A phenylalanine sits midway along a helix of the target, with nonpolar neighbours beside it and lysines and arginines beyond. The target is the Activator of Hsp90 ATPase homologue 1/2-like C-terminal domain-containing protein from Bacteroidota, and the design is a 64-residue minibinder that lays two helices across this site.

Target sequence: MKRSINLDWFYPYPVEIIWDCLTDAEKLKEWSSLHKTVEFRAEVGFEWMEQQKPRKGWDGKMYFKVLEVAPCEKLVYSFKGGPAPGIITLDTVVTYRLESTNGGTQLYLEHTGFEGLKGVMTSFIMHRGWIKFFAKRLMIYLKQQTHEHSKL

Starting binder: EEEEEEEEELEEEEREEVEEFLAFLRAVLRALERSPDPNSPEAKEMREQVIDALEWFIEDYVND

A model of the two together, with the target as the first chain:
């Protein structure tokens, strides 16, 4: 039993702007729940950890490592977790791809590696999380930045 | 106008995913009801996993 998350969204902003929002540490801290505390660097091998509220079977720790970087095109990182330090029961990979297109940027998100009943159910929860806490927050952040510039 | 339409589109996408999740959970529960051995260790583990996922989902949904 396996499931993959495949999502895509359009943002009416240049690809360089979207890429900067996905990779600039100070911007990420403002909008991304996966980069709350990290001085993120989009460099292969960069690792970080973030903490969420623990739940049954999960100590709340999320472990990440950058696997691929192609500026303004692609960012790949691993996303792992488990019940305790040193025990990994979720071992997944996230891919962002950007495509410059008519009037803006299409962002594609793929999240793979969900296996078994627990993995499949987790994938549904994370799929909603990507929509609510990634796509919506990025849109709100971009609109906020545009609004602030128009006031200058 | 366009910004409000984009937010509504994301909200609809989120609702569709919630409906898909609930449909999946109903399918798992129907499979458990049709199980020839509903008290097997495997069936009990599946029910526990469904309950744990529901608790996680509800907590996330309520706290947002």
């Amino acid at each position: 039993m396996k499931r993959s998350i495949n999502l895509d969204w359009f943002y009416p902003y240049p690809v360089e702007i979207i890429w900067d929002c996905l990779t600039d540490a100070e911007k990420l801290k403002e909008w991304s729940s996966l980069h709350k505390t990290v001085e993120f660097r989009a460099e292969v091998g960069f690792e970080w950890m973030e903490q969420q509220k623990p739940r049954k079977g999960w100590d709340g720790k999320m472990y990440f490592k950058v696997l691929e970087v192609a500026p303004c095109e692609k960012l790949v990182y691993s996303f792992k977790g488990g019940p305790a330090p040193g025990i990994i029961t979720l071992d997944t990979v996230v891919t962002y791809r950007l495509e410059s297109t008519n009037g803006g940027t299409q962002l594609y998100l793929e999240h793979t590696g969900f296996e078994g009943l627990k993995g499949v159910m987790t994938s549904f929860i994370m799929h909603r999380g990507w929509i609510k806490f990634f796509a919506k927050r990025l849109m709100i952040y971009l609109k906020q930045q545009t609004h602030e510039h128009s006031k200058l | 106008e366009e910004e409000e339409e984009e937010e509504e589109e994301l909200e609809e996408e989120e609702r569709e995913e919630v409906e898909e999740f609930l449909a999946f959970l109903r399918a798992v529960l129907r499979a458990l009801e049709r199980s020839p051995d509903p008290n097997s260790p495997e069936a009990k583990e599946m029910r526990e996993q469904v309950i744990d996922a529901l608790e996680w989902f509800i907590e996330d949904y309520v706290n947002d």

Every structure and binding outcome here is computed, and none is measured. Each mutant makes one swap in the running best and is compared with it.

## Mutant 1: position 20

The note on p.Glu20Arg is that it seems to help predicted binding. On binder helix 1, Glu20 forms a salt bridge with target Arg3 and rests against that central phenylalanine, Phe124. Arginine gives up the bridge and brings a like charge near Arg3, so the contacts do not explain the gain. This mutant becomes the running best.

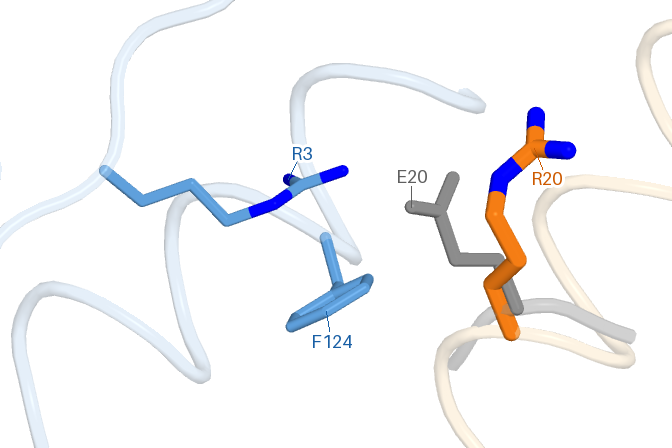
The p.Glu20Arg swap beside target Arg3 and Phe124, with the old side chain gray, the new one orange and target residues blue. These views use one predicted model apiece and draw its polar contacts as dashes; only those that persist from model to model count as bonds in the text.

## Mutant 2: position 18

When p.Val18Ser is applied, binding is expected to weaken. Val18, on binder helix 1, only grazes target Arg128, whereas serine hydrogen-bonds to it. However, binder Glu6 loses its salt bridge to target Lys143, and serine's modest helix propensity may offer little compensation. Valine stays.

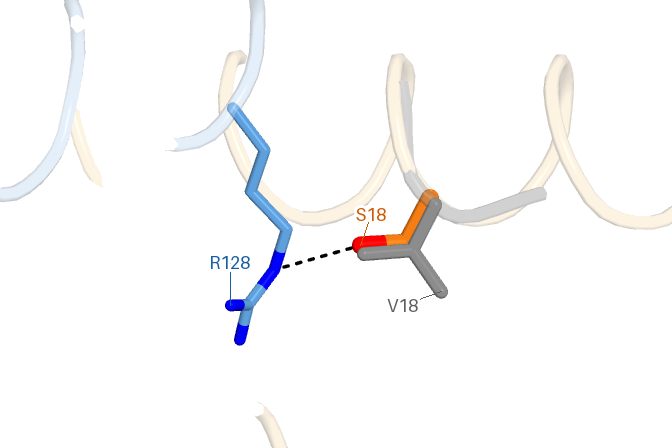
The p.Val18Ser swap beside target Arg128.

## Mutant 3: position 24

In the presence of p.Phe24Gln, predicted binding appears greatly diminished. The ring reaches from binder helix 1 into a patch formed by target Leu117, Val120, Met121 and Phe124. The mutant cannot be placed reliably, so its contacts are unknown, but a polar amide probably suits this oily surface poorly. The swap is dropped.

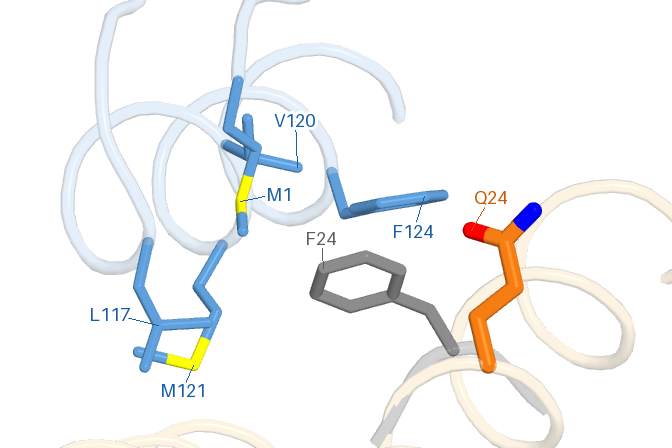
The p.Phe24Gln mutant laid onto the earlier design's pose, with target Met1, Leu117, Val120, Met121 and Phe124.

## Mutant 4: position 21

If you make p.Phe21Ile, modelled binding goes down sharply. Binder Phe21, one turn from Phe24, lies against target Met121, Phe124 and Ile125. Isoleucine yields no trustworthy complex, which suggests that being nonpolar is not enough without the ring's reach and flat shape. Phenylalanine stays.

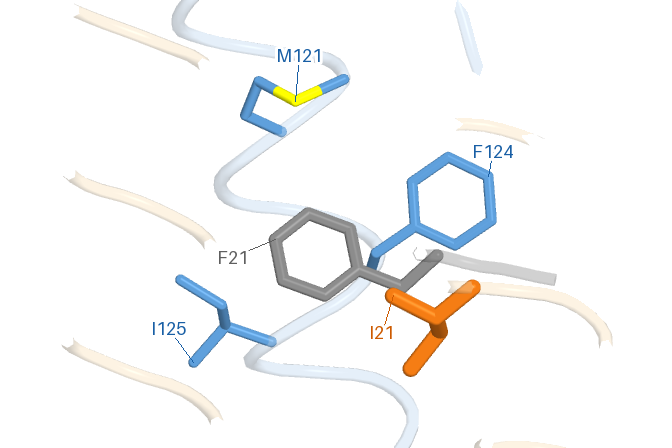
The p.Phe21Ile swap with target Met121, Phe124 and Ile125.

## Mutant 5: position 14

For p.Glu14Gln, predicted binding is much lower. Glu14, on binder helix 1, forms salt bridges with target Arg128 and Lys136. Glutamine hydrogen-bonds to Arg128 and touches target Ile131, but cannot form ion pairs. Because the two side chains are similar in size, the missing charge is the likely cause. The running best is unchanged.

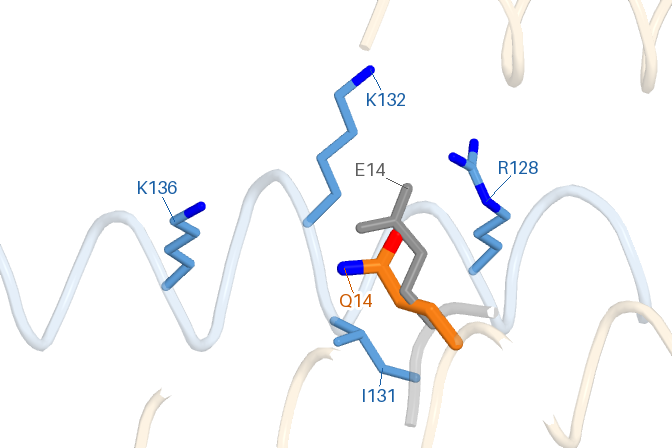
The p.Glu14Gln swap with target Arg128, Ile131, Lys132 and Lys136.

## Mutant 6: position 56

Taken on its own, p.Trp56Arg is predicted to disfavor binding strongly. The tryptophan on binder helix 2 nestles against target Arg55, Trp58 and Ile125. Arginine still reaches Arg55 and Ile125, but loses Trp58 and puts a positive charge beside Arg55. Repulsion and lost aromatic packing may both contribute, and the swap is discarded.

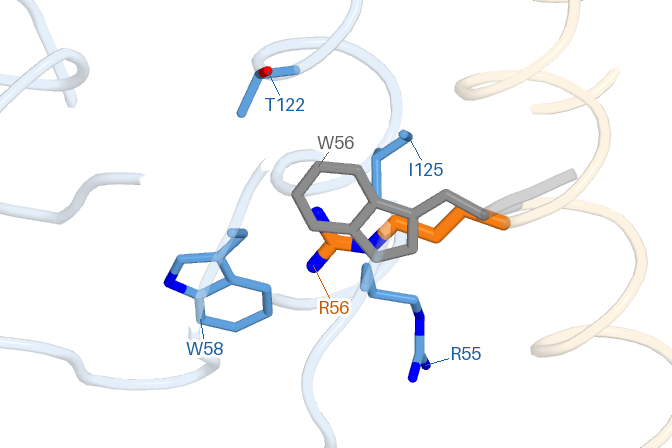
The p.Trp56Arg swap with target Arg55, Trp58, Thr122 and Ile125.

## Mutant 7: position 21

The note on p.Phe21Arg is that it seems to hurt predicted binding badly. As with isoleucine, no dependable pose emerges. Arginine is long enough, but presumably cannot stand in for a nonpolar ring against target Met121, Phe124 and Ile125. The binder keeps Phe21.

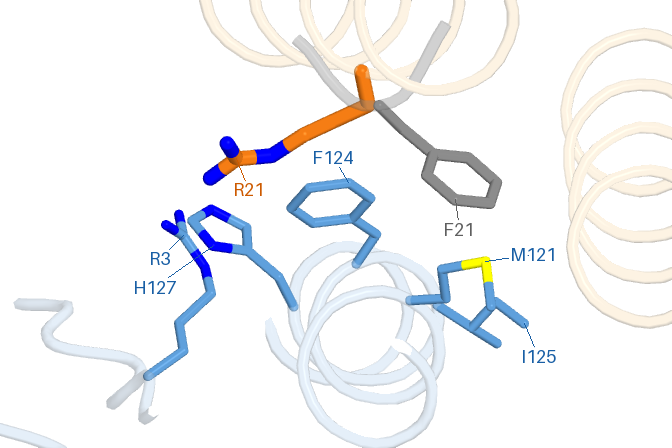
The p.Phe21Arg swap with target Arg3, Met121, Phe124, Ile125 and His127.

## Mutant 8: position 24

When p.Phe24Val is applied, binding is expected to weaken greatly. Valine retains contact with target Phe124 but falls short of Leu117, Val120 and Met121. Together with the glutamine result, this suggests that the patch calls for bulk as well as nonpolar character. The swap is not kept.

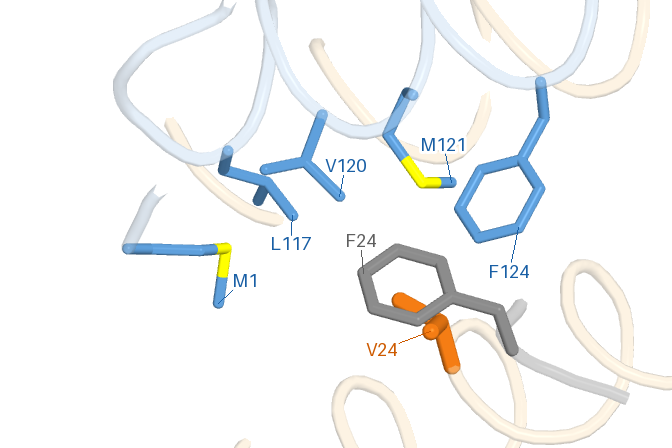
The p.Phe24Val swap with target Met1, Leu117, Val120, Met121 and Phe124.

## Mutant 9: position 3

In the presence of p.Glu3Asp, predicted binding appears essentially unaffected. Both side chains touch target Lys143 from the start of binder helix 1, and aspartate adds a salt bridge to it. An ion pair at the edge of the interface may be worth little in water. The running best keeps glutamate.

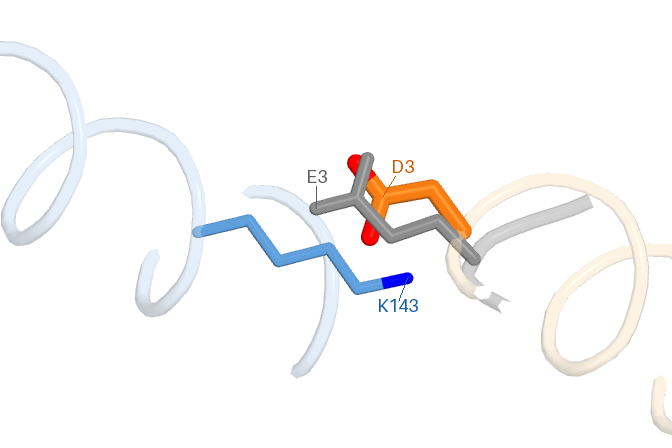
The p.Glu3Asp swap beside target Lys143.

## Mutant 10: position 11

If you make p.Glu11Phe, computed binding falls steeply. Either side chain, on binder helix 1, merely brushes target Lys136. Elsewhere, binder Leu10 loses target Met139 and binder Val28 loses target Leu117, which may reflect a shifted helix, but the local contacts do not explain so large a drop. Glutamate stays.

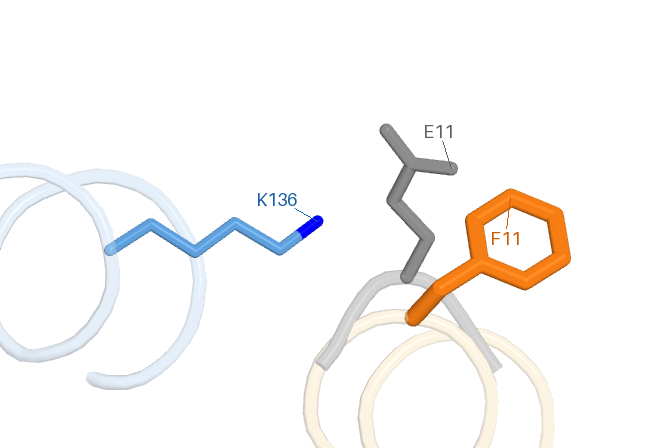
The p.Glu11Phe swap beside target Lys136.

## Mutant 11: position 48

For p.Glu48Ser, predicted binding is higher. Neither residue at this spot on binder helix 2 makes lasting contact with the target. Binder Glu59 newly leans on target Arg55, so the benefit may be indirect, though its cause is unclear. Ser48 joins Arg20 in the running best.

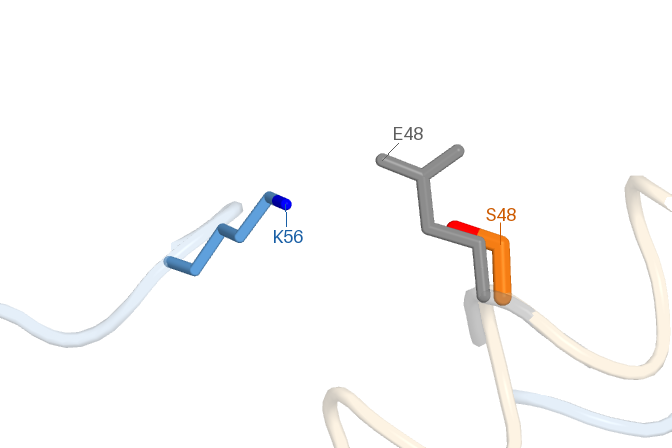
The p.Glu48Ser swap with target Lys56.

## Mutant 12: position 61

Taken on its own, p.Tyr61Phe appears to disfavor modelled binding. The swap removes a hydroxyl near the end of binder helix 2. Both rings make only glancing contact with target Arg128, which leaves the loss unexplained. Tyrosine is retained.

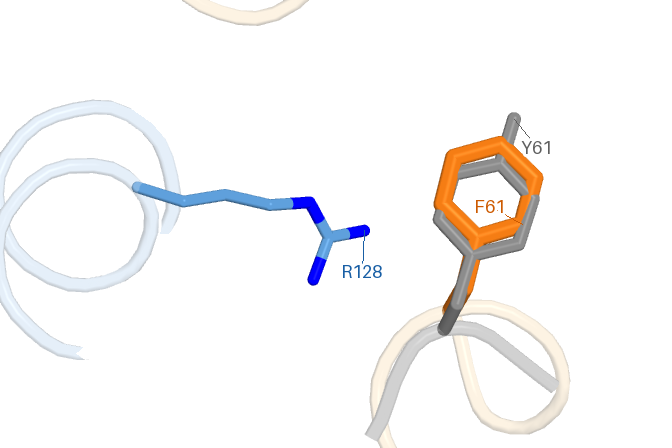
The p.Tyr61Phe swap beside target Arg128.

## Mutant 13: position 60

The note on p.Asp60Ile is that it seems to hurt predicted binding severely. Asp60, on binder helix 2, pairs with the charge of target Arg55. Isoleucine instead touches target Phe133 and makes a backbone hydrogen bond to target Lys132, while binder Phe21 loses target Met121. The new contacts apparently cannot repay the lost bridge and central packing. The swap is dropped.

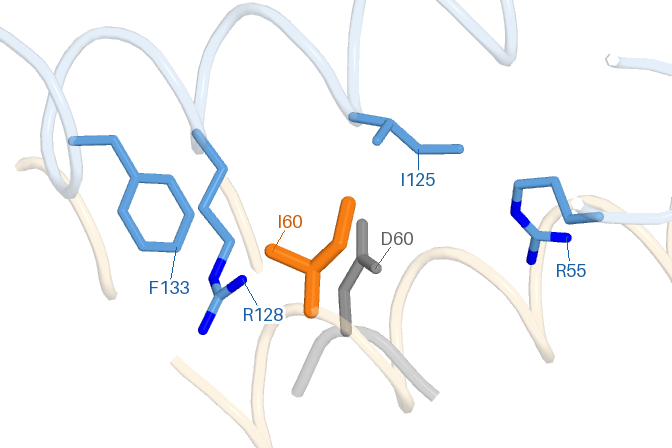
The p.Asp60Ile swap with target Arg55, Ile125, Arg128 and Phe133.

## Mutant 14: position 59

When p.Glu59Asp is applied, binding is expected to persist about unchanged. Binder Glu59 forms a salt bridge with target Lys53 and lies against Arg55 in the same loop. Aspartate bridges to both, so either acid seems to serve. The running best keeps glutamate.

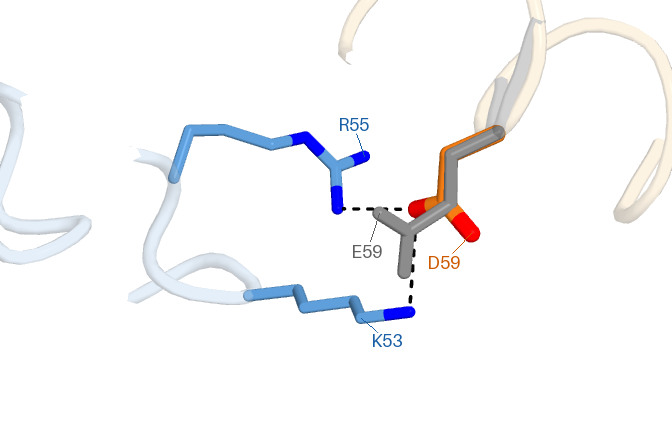
The p.Glu59Asp swap with target Lys53 and Arg55.

## Mutant 15: position 17

In the presence of p.Glu17Trp, predicted binding appears much diminished. Glu17, on binder helix 1, forms a salt bridge with target Arg3 and a hydrogen bond with target His127. Tryptophan lies along target Phe124, His127 and Arg128 and hydrogen-bonds to the Phe124 backbone, but this probably cannot replace the acid's polar pairings. Glutamate stays.

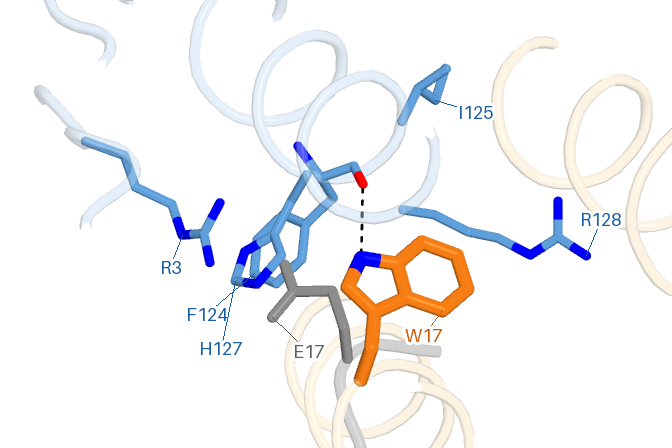
The p.Glu17Trp swap with target Arg3, Phe124, Ile125, His127 and Arg128.

## Mutant 16: position 13

If you make p.Glu13Lys, modelled binding goes down. Binder Glu13 hydrogen-bonds to target Trp9 and touches Ile131, whereas lysine bonds to the backbone of target Asp8. Along binder helix 1, Glu3 finds new partners and Phe21 loses target Ile125, hinting that the charge reversal reseats the helix less favorably. The swap is discarded.

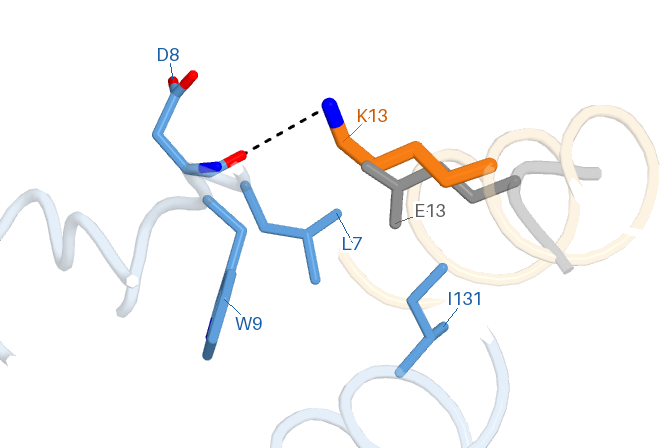
The p.Glu13Lys swap with target Leu7, Asp8, Trp9 and Ile131.

## Mutant 17: position 10

For p.Leu10Trp, predicted binding is lower. Leu10, on binder helix 1, fits against target Ile131, Ala135 and Lys136. Tryptophan keeps these partners and adds target Trp9, while binder Glu3 loses target Lys143. The larger ring may nudge the start of the helix away. Leucine is retained.

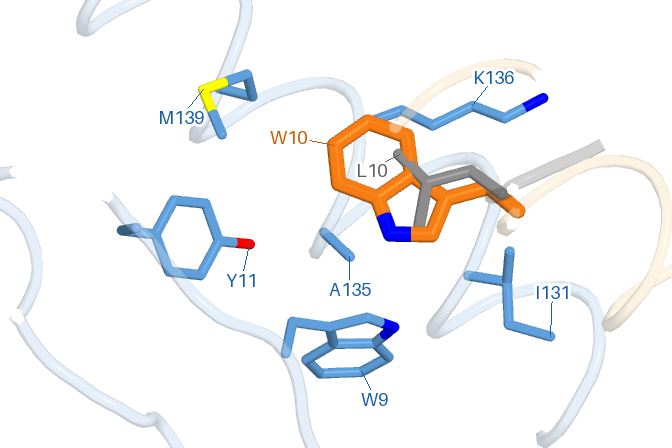
The p.Leu10Trp swap with target Trp9, Tyr11, Ile131, Ala135, Lys136 and Met139.

## The overall best

The best design is mutant 11, carrying p.Glu20Arg and p.Glu48Ser. It is predicted to bind far better than the starting binder, and its interface is modelled with confidence. In this complex, binder Arg20 rests against target Phe124, while Ser48 has no steady partner on the target.

Final binder: EEEEEEEEELEEEEREEVERFLAFLRAVLRALERSPDPNSPEAKEMRSQVIDALEWFIEDYVND

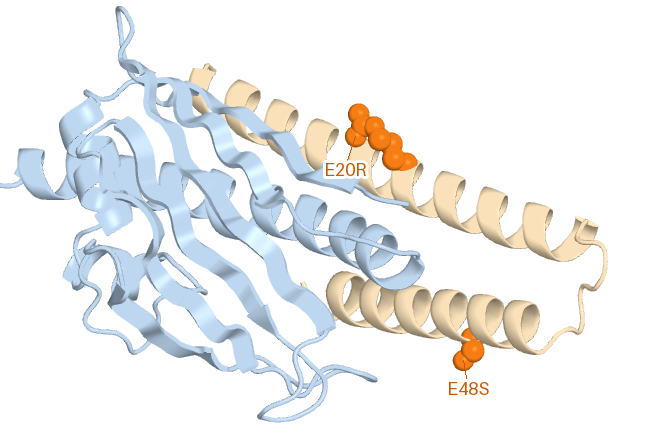
The whole final complex, with the target pale blue, the binder pale orange, and binder Arg20 and Ser48 as orange spheres.

## What this target wants

The predictions favor an aromatic core flanked by acids. Binder Phe21 and Phe24 cover the target's nonpolar helix face from Leu117 to Ile125, and binder Trp56 extends that cover to target Trp58. Around them, the models favor binder Glu13 by target Trp9, Glu14 by target Arg128, Glu17 by target Arg3 and His127, and Asp60 by target Arg55. Either acid serves at binder positions 3 and 59, and leucine is preferred to tryptophan at 10.

For reasons the contacts leave open, the predictions also prefer arginine at binder position 20 and serine at 48, along with the original Glu11, Val18 and Tyr61. They disfavor replacing the core rings with smaller or charged side chains, and trading the acids at 13, 14, 17 or 60 for neutral or positive ones, even when the replacement makes new contacts.